# Nanobody mutations against a methyltransferase DNA-binding domain

The target is a methylated-DNA-[protein]-cysteine S-methyltransferase DNA binding domain-containing protein.

Target sequence: MEQGTFTDQVYQVVARIPYGRVATYGQIAFFIGAPRSARQVGNALSHTPSFLSLPCHRVVNRLGRTAPGWTEQRRLLEGEGVSFRENGTVDLARSLWRPEE

Starting nanobody, numbered sequentially along the chain: QVQLQESGGGLVQAGGSLRLSCAASGNLSNVFRYGWYRQAPGKEREFVAGIFSSGYTNYADSVKGRFTISRDNAKNTVYLQMNSLKPEDTAVYYCAVVKGSGSGGSSLKPYWGQGTQVTVSS

Computed backbone of the complex, before any changes:
Amino acid sequence: MEQGTFTDQVYQVVARIPYGRVATYGQIAFFIGAPRSARQVGNALSHTPSFLSLPCHRVVNRLGRTAPGWTEQRRLLEGEGVSFRENGTVDLARSLWRPEE
Amino acid sequence: QVQLQESGGGLVQAGGSLRLSCAASGNLSNVFRYGWYRQAPGKEREFVAGIFSSGYTNYADSVKGRFTISRDNAKNTVYLQMNSLKPEDTAVYYCAVVKGSGSGGSSLKPYWGQGTQVTVSS
């Protein structure tokens, strides 16, 4: 009943992130009712089974920075039309997912 | 143990429609997501559509707007409505069930059907 609720909720929110948009770890934590758990969101995403085929590449930190060591993440996002600033972060003003609107 | 049986595949002309069914039986406790995957000749299996136990759905970008996944809870059956079919949709379509352990870890386990052929002619 309450089994796997946190990780399952993270995966369900990530699955909703639209093509060409990004969400932050903190935004996901907020949506699942655990606003202080952004670190745990990151941990759940780092262990995502590949067979789920979730768009984990669409998740960045609050400054728009991609995951350290995941060099393909930027390429995937650019292929979706996501703009990057010169400092290598996603332009959140243009690309942040805003589901409440 | 979970058993999955797909049906509804066949030959259809481009622009046509098909509806796939997947009947699930066996131990269906703790299902996390029902899904459809497909594999075309010479390609790797790819995700098509999923419906989570919560009711949320997600789709591959290539099928969004054309395909709809749905579920009949009473029959433990999942459907894939495929409209506006294109030759590139030609593939074997596999039903999948993902079960969780409920512990919050990455202990999700997939179960696969045998597949049903969909062929879209131009």

Every structure and outcome here is a computed prediction, not an experimental measurement.

## 1. Is Pro110Arg harmful or helpful to the complex?

Very harmful, the prediction says. In the parent sequence, meaning the best design so far, CDR3 residue Pro110 rests against the target's Phe51. With arginine, no reliable binding pose emerges. A long, charged side chain probably suits this aromatic neighbour less than proline's compact ring. The mutation is dropped.

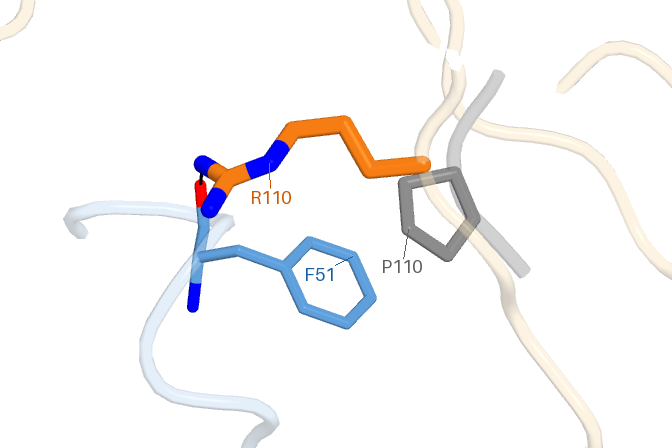
Pro110Arg beside the target's Phe51, with the old side chain gray, the new one orange and target residues blue. Throughout, dashed lines are the polar contacts of just the one model drawn; only those that persist from model to model count as bonds in the text.

## 2. The Arg33Tyr, Phe52Tyr, Tyr56Arg variant binds about as well as the parent sequence: true or false?

False; it is predicted to bind far worse. Originally, Arg33 in CDR1 hydrogen-bonds to the backbone of target Leu52, while in CDR2 Phe52 meets target Gln12 and Ala15, and Tyr56 meets target Arg16. The variant cannot be placed with confidence. Repulsion between Arg56 and target Arg16 is plausible, but no mutation can be singled out. None is kept.

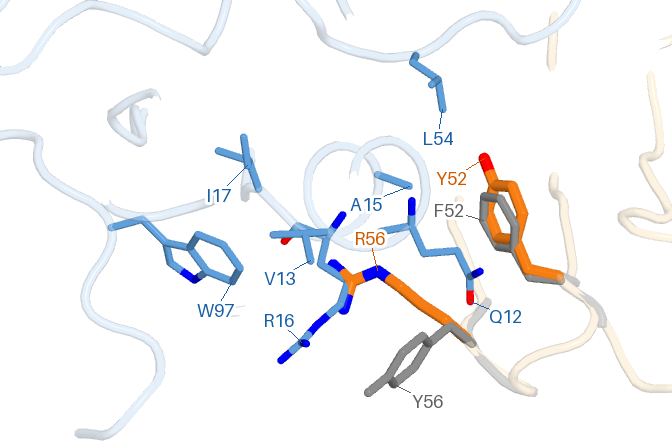
Phe52Tyr and Tyr56Arg laid onto the parent's pose, near target Gln12, Ala15 and Arg16.

## 3. What's the likely effect of Gly104Phe?

Likely a loss in binding. Gly104 in CDR3 grazes the target's Gly4, and phenylalanine only brushes Gly4 and Thr5. Meanwhile, the binder's Leu108 loses contact with target Phe51. The ring may disturb the loop without finding a surface to cover, so glycine stays.

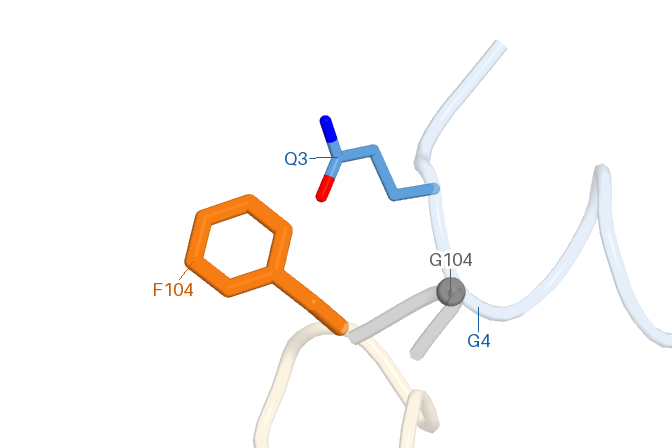
Gly104Phe near target Gln3 and Gly4, with the old binder laid onto the new pose.

## 4. Do Phe32Leu, Phe52Trp and Ser101Leu together harm or help the complex?

They are predicted to help. In CDR2, Trp52 adds target Tyr11 and Leu54 to phenylalanine's contacts. In CDR3, where serine had no lasting contact, Leu101 lies against target Gly4 and Thr7, and the backbones of Leu101 and Gly102 hydrogen-bond to target Asp8. In CDR1, Leu32 keeps target Asp8 but trades Tyr11 and Leu52 for Gln12.

Broader coverage of the target's helix may outweigh the losses, which include a salt bridge from binder Asp61 to target Arg58. The mutations share the credit, and this variant becomes the parent sequence.

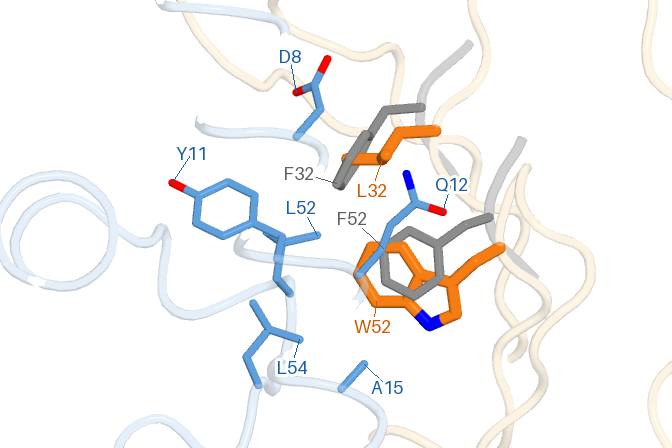
Phe52Trp and Phe32Leu with target Asp8, Tyr11, Gln12, Ala15, Leu52 and Leu54.

## 5. The Arg33Leu, Trp52Phe, Leu101Ser variant binds about as well as the parent sequence: true or false?

False; its predicted binding is much weaker. Leu33 cannot make arginine's hydrogen bond and hardly reaches target Leu52. Phe52 loses target Tyr11, and Ser101 loses target Thr7. New contacts from binder Tyr37 and Asn58 apparently cannot make up for thinner packing at three sites. All three mutations are discarded.

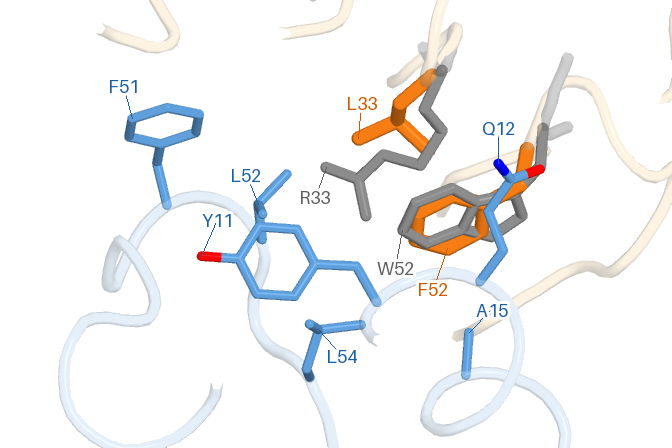
Trp52Phe and Arg33Leu with target Tyr11, Gln12, Ala15, Phe51, Leu52 and Leu54.

## 6. What's the likely effect of Val98Asp?

Likely a large loss in binding. Val98 in CDR3 sits against the target's Phe51 and Leu52, and with aspartate the model finds no dependable pose. Burying a carboxylate against these hydrophobic residues would probably strip away its water without offering a polar partner. Valine stays.

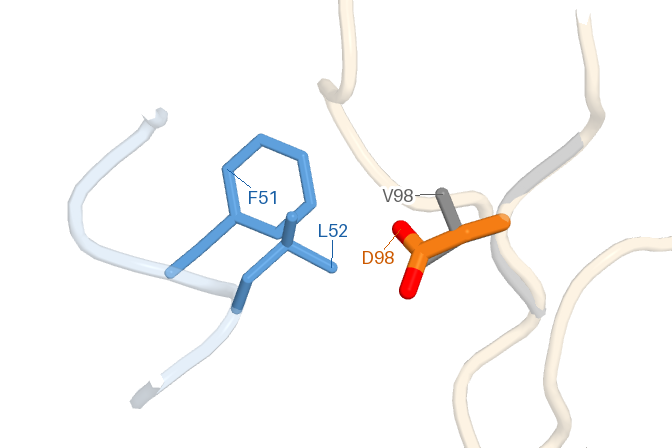
Val98Asp laid onto the parent's pose, beside target Phe51 and Leu52.

## 7. Is Tyr56His harmful or helpful to the complex?

Helpful, according to the prediction. Both rings at this CDR2 position lean on the target's Arg16, so the contacts do not explain the gain. The smaller ring may simply fit more easily. His56 joins the parent sequence.

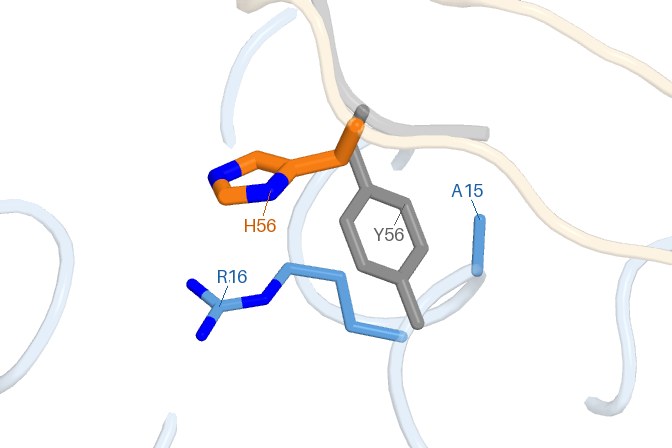
Tyr56His beside target Ala15 and Arg16.

## 8. The Trp52Tyr, Gly102Arg, Leu108Met variant binds about as well as the parent sequence: true or false?

False; it is expected to bind worse. Tyr52 gives up target Tyr11 and Leu54. In CDR3, Arg102 loses glycine's backbone hydrogen bond to target Asp8, and Met108 keeps target Tyr11 and Pro49 but leaves Phe51 and Leu52. Any of these losses could matter, and the parent sequence stands.

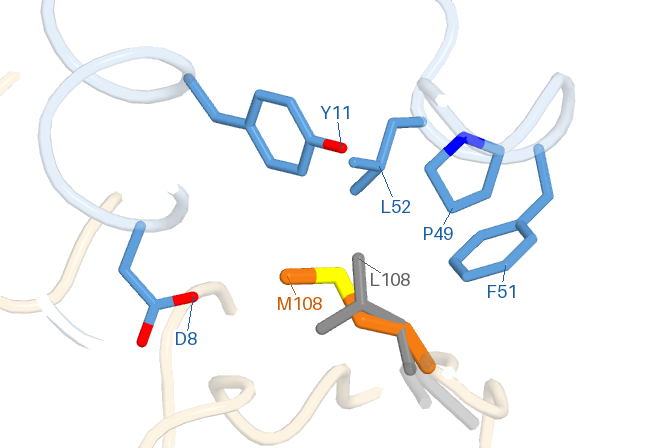
Leu108Met with target Asp8, Tyr11, Pro49, Phe51 and Leu52.

## 9. What's the likely effect of Ser54Asn?

Likely no real change. Ser54 in CDR2 hydrogen-bonds to the target's Gln12 through backbone and side chain. Asparagine does likewise and adds some packing, so the two polar residues seem interchangeable here. Serine is retained.

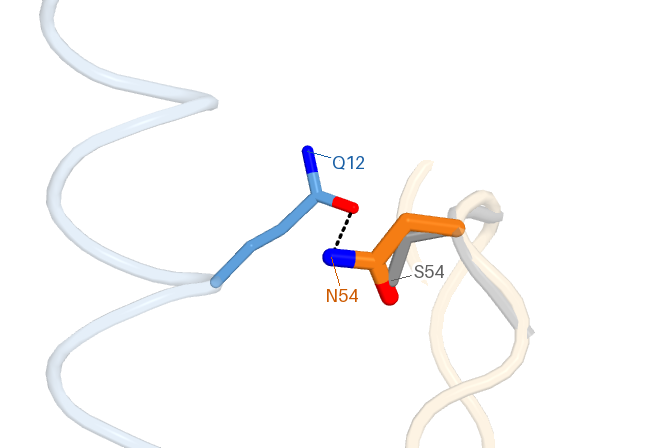
Ser54Asn beside target Gln12.

## 10. Do Ser53Asn, Asn58Asp and Ser103Pro together harm or help the complex?

The model finds them harmful. In CDR2, Asn53 loses serine's faint contact with target Gln12, and Asp58 loosens the contact with target Ala15. In CDR3, Pro103 settles against target Glu2. The unchanged Ser54 also loses its hydrogen bonds to target Gln12, which may contribute. None of the mutations is adopted.

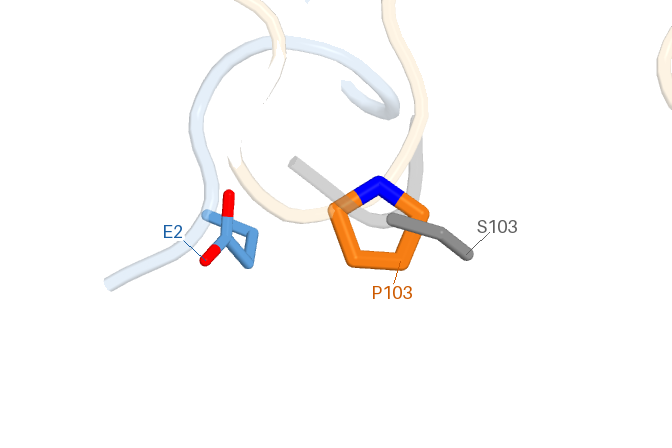
Ser103Pro beside target Glu2.

## 11. The Ser103Ile variant binds about as well as the parent sequence: true or false?

False; modelled binding is weaker. Ser103 only skims the target's Glu2 and Thr5, whereas isoleucine presses against Glu2, as proline did. A nonpolar group probably gains little beside this charged residue at the target's N-terminus. Serine stays.

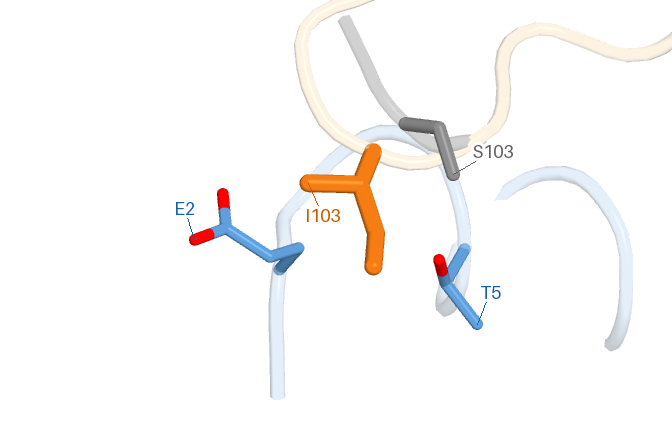
Ser103Ile near target Glu2 and Thr5.

## 12. What's the likely effect of Ser54Asp?

Likely little change. Aspartate still touches the target's Gln12 but gives up serine's hydrogen bonds. The binder's His56 gains one to the backbone of target Ala15, perhaps compensating. The parent sequence is unchanged.

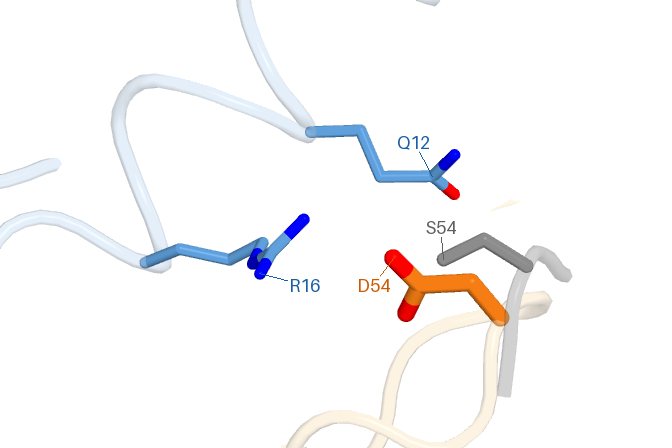
Ser54Asp near target Gln12 and Arg16.

## 13. Do Arg33Tyr, Trp52Phe and Ser54Asn together harm or help the complex?

Harm is predicted. Tyr33 stays against target Leu52 without arginine's hydrogen bond, Phe52 loses target Tyr11 and Gln12, and Asn54 remains bonded to target Gln12. Binder Leu32 and Asp61 also part from target Asp8 and Tyr19, respectively. Ser54Asn was neutral alone, so suspicion falls on the other two. The variant is set aside.

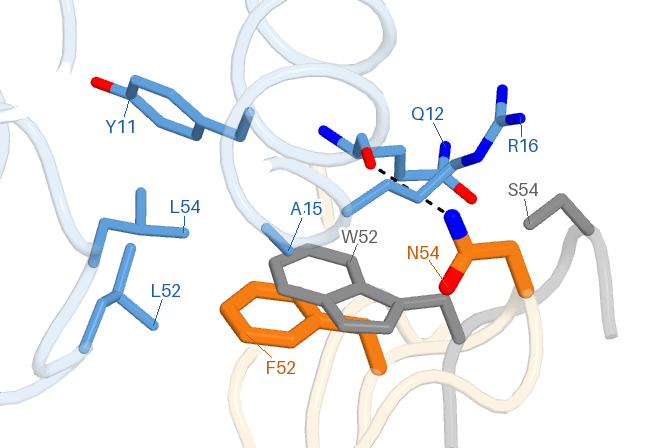
Trp52Phe and Ser54Asn with target Tyr11, Gln12, Ala15, Arg16, Leu52 and Leu54.

## 14. The Arg33Tyr, Ser54Asn, His56Gly variant binds about as well as the parent sequence: true or false?

False; it is predicted to bind better. Tyr33 again rests on target Leu52. Gly56 largely vacates target Arg16, which Asn54 now reaches while hydrogen-bonding to target Gln12. Trp52 exchanges target Gln12 for Leu52, and binder Lys64 replaces Asp61 against target Tyr19.

This variant differs from the previous one only in having Trp52 and Gly56, so one or both presumably account for the reversal. It becomes the parent sequence.

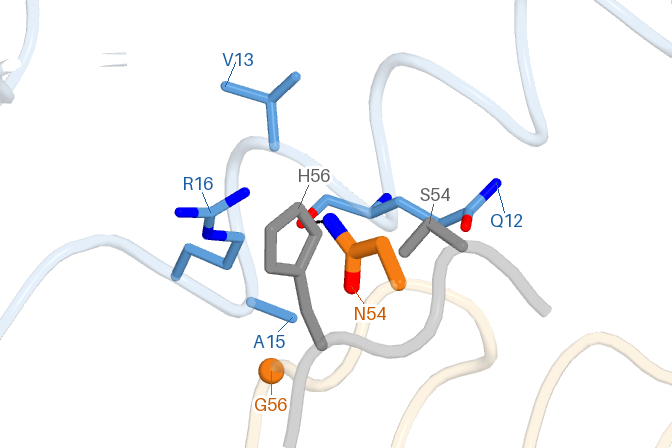
Ser54Asn and His56Gly with target Gln12, Val13, Ala15 and Arg16.

## 15. What's the likely effect of Leu101Asp?

Likely a large loss in binding. Leucine's packing against target Gly4 and Thr7 disappears, along with the backbone hydrogen bonds from binder positions 101 and 102 to target Asp8. Repulsion between the two aspartates may push the loop away. Leucine stays.

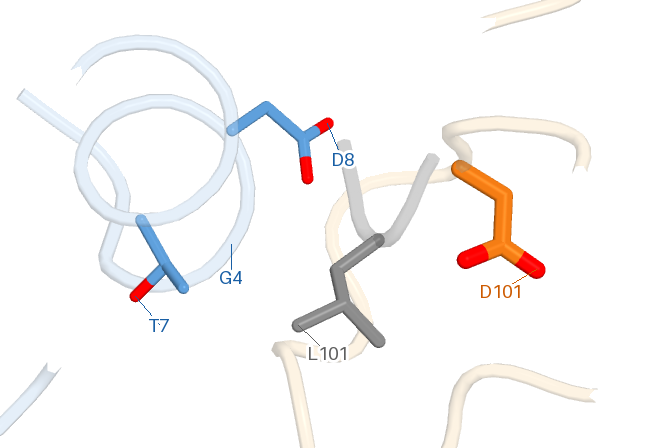
Leu101Asp near target Gly4, Thr7 and Asp8.

## 16. Do Trp52Phe, Asn58Asp and Leu101Ser together harm or help the complex?

They are predicted to do great harm. Phe52 again misses target Tyr11. Ser101 keeps its backbone bond to target Asp8 but loses Gly4 and Thr7, and binder Gly102 loses its own bond to Asp8. Position 58 touches the target only lightly either way. Lost packing is a plausible cause, though no mutation is isolated. None is kept.

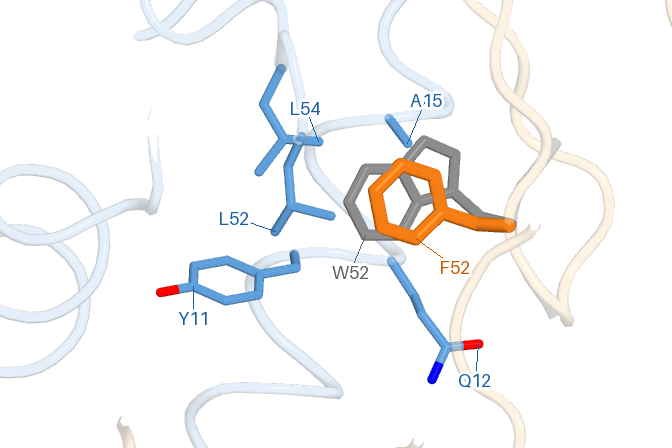
Trp52Phe with target Tyr11, Gln12, Ala15, Leu52 and Leu54.

## 17. The Leu32Thr, Thr57Ile, Asn58Tyr variant binds about as well as the parent sequence: true or false?

False; computed binding is weaker. Thr32 swaps leucine's packing on target Asp8 and Gln12 for a hydrogen bond to Gln12. In CDR2, Ile57 grazes target Ala15 as threonine did, while Tyr58 gains firmer contact with target Ser53, Pro55 and His57. These mixed changes do not clearly explain the loss. The parent sequence stands.

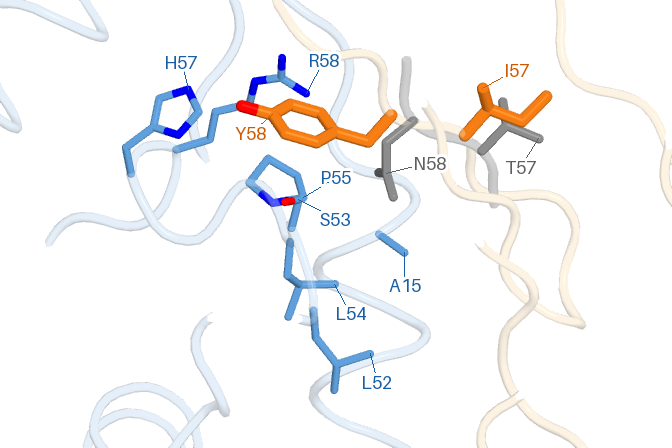
Asn58Tyr and Thr57Ile near target Ala15, Ser53, Pro55 and His57.

## What does this target want from a binder?

The best design is variant 14, carrying Phe32Leu, Arg33Tyr, Phe52Trp, Ser54Asn, Tyr56Gly and Ser101Leu. It has a confidently modelled interface and is predicted to bind far better than the start.

Final sequence: QVQLQESGGGLVQAGGSLRLSCAASGNLSNVLYYGWYRQAPGKEREFVAGIWSNGGTNYADSVKGRFTISRDNAKNTVYLQMNSLKPEDTAVYYCAVVKGLGSGGSSLKPYWGQGTQVTVSS

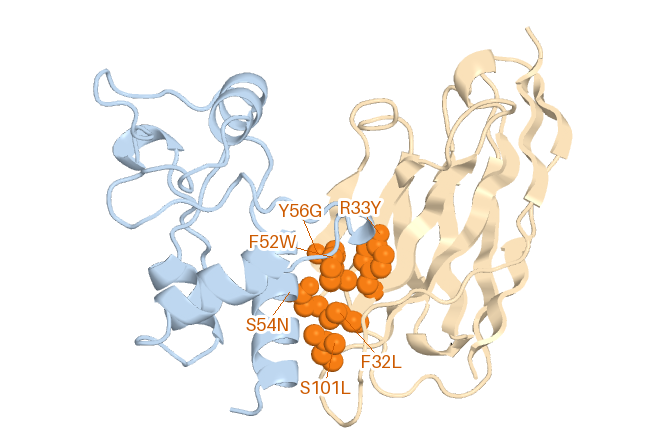
The final complex, with the target pale blue, the binder pale orange and side chains that differ from the start as orange spheres.

The predictions favor uncharged, largely hydrophobic cover for the target's Phe51 and Leu52, supplied by binder Tyr33, Val98, Pro110 and framework Tyr37, which also hydrogen-bonds to the Phe51 backbone. Binder Leu108 covers nearby Tyr11 and Pro49.

Along the target's first helix, they favor a large aromatic at binder position 52, where tryptophan reaches target Tyr11, Ala15, Leu52 and Leu54. Every variant that replaces it fares worse, though always with other mutations. Binder Leu101 packs against target Gly4 and Thr7 and, with Gly102, offers backbone hydrogen bonds to target Asp8. Binder Leu32 covers target Asp8 and Gln12. Position 54, facing target Gln12, accepts serine, asparagine or aspartate, while position 56 appears to prefer something smaller than tyrosine.

The predictions argue against aspartate at binder positions 98 and 101, arginine at 110, and bulky hydrophobic side chains at 103 and 104, where the binder meets the target's N-terminal edge.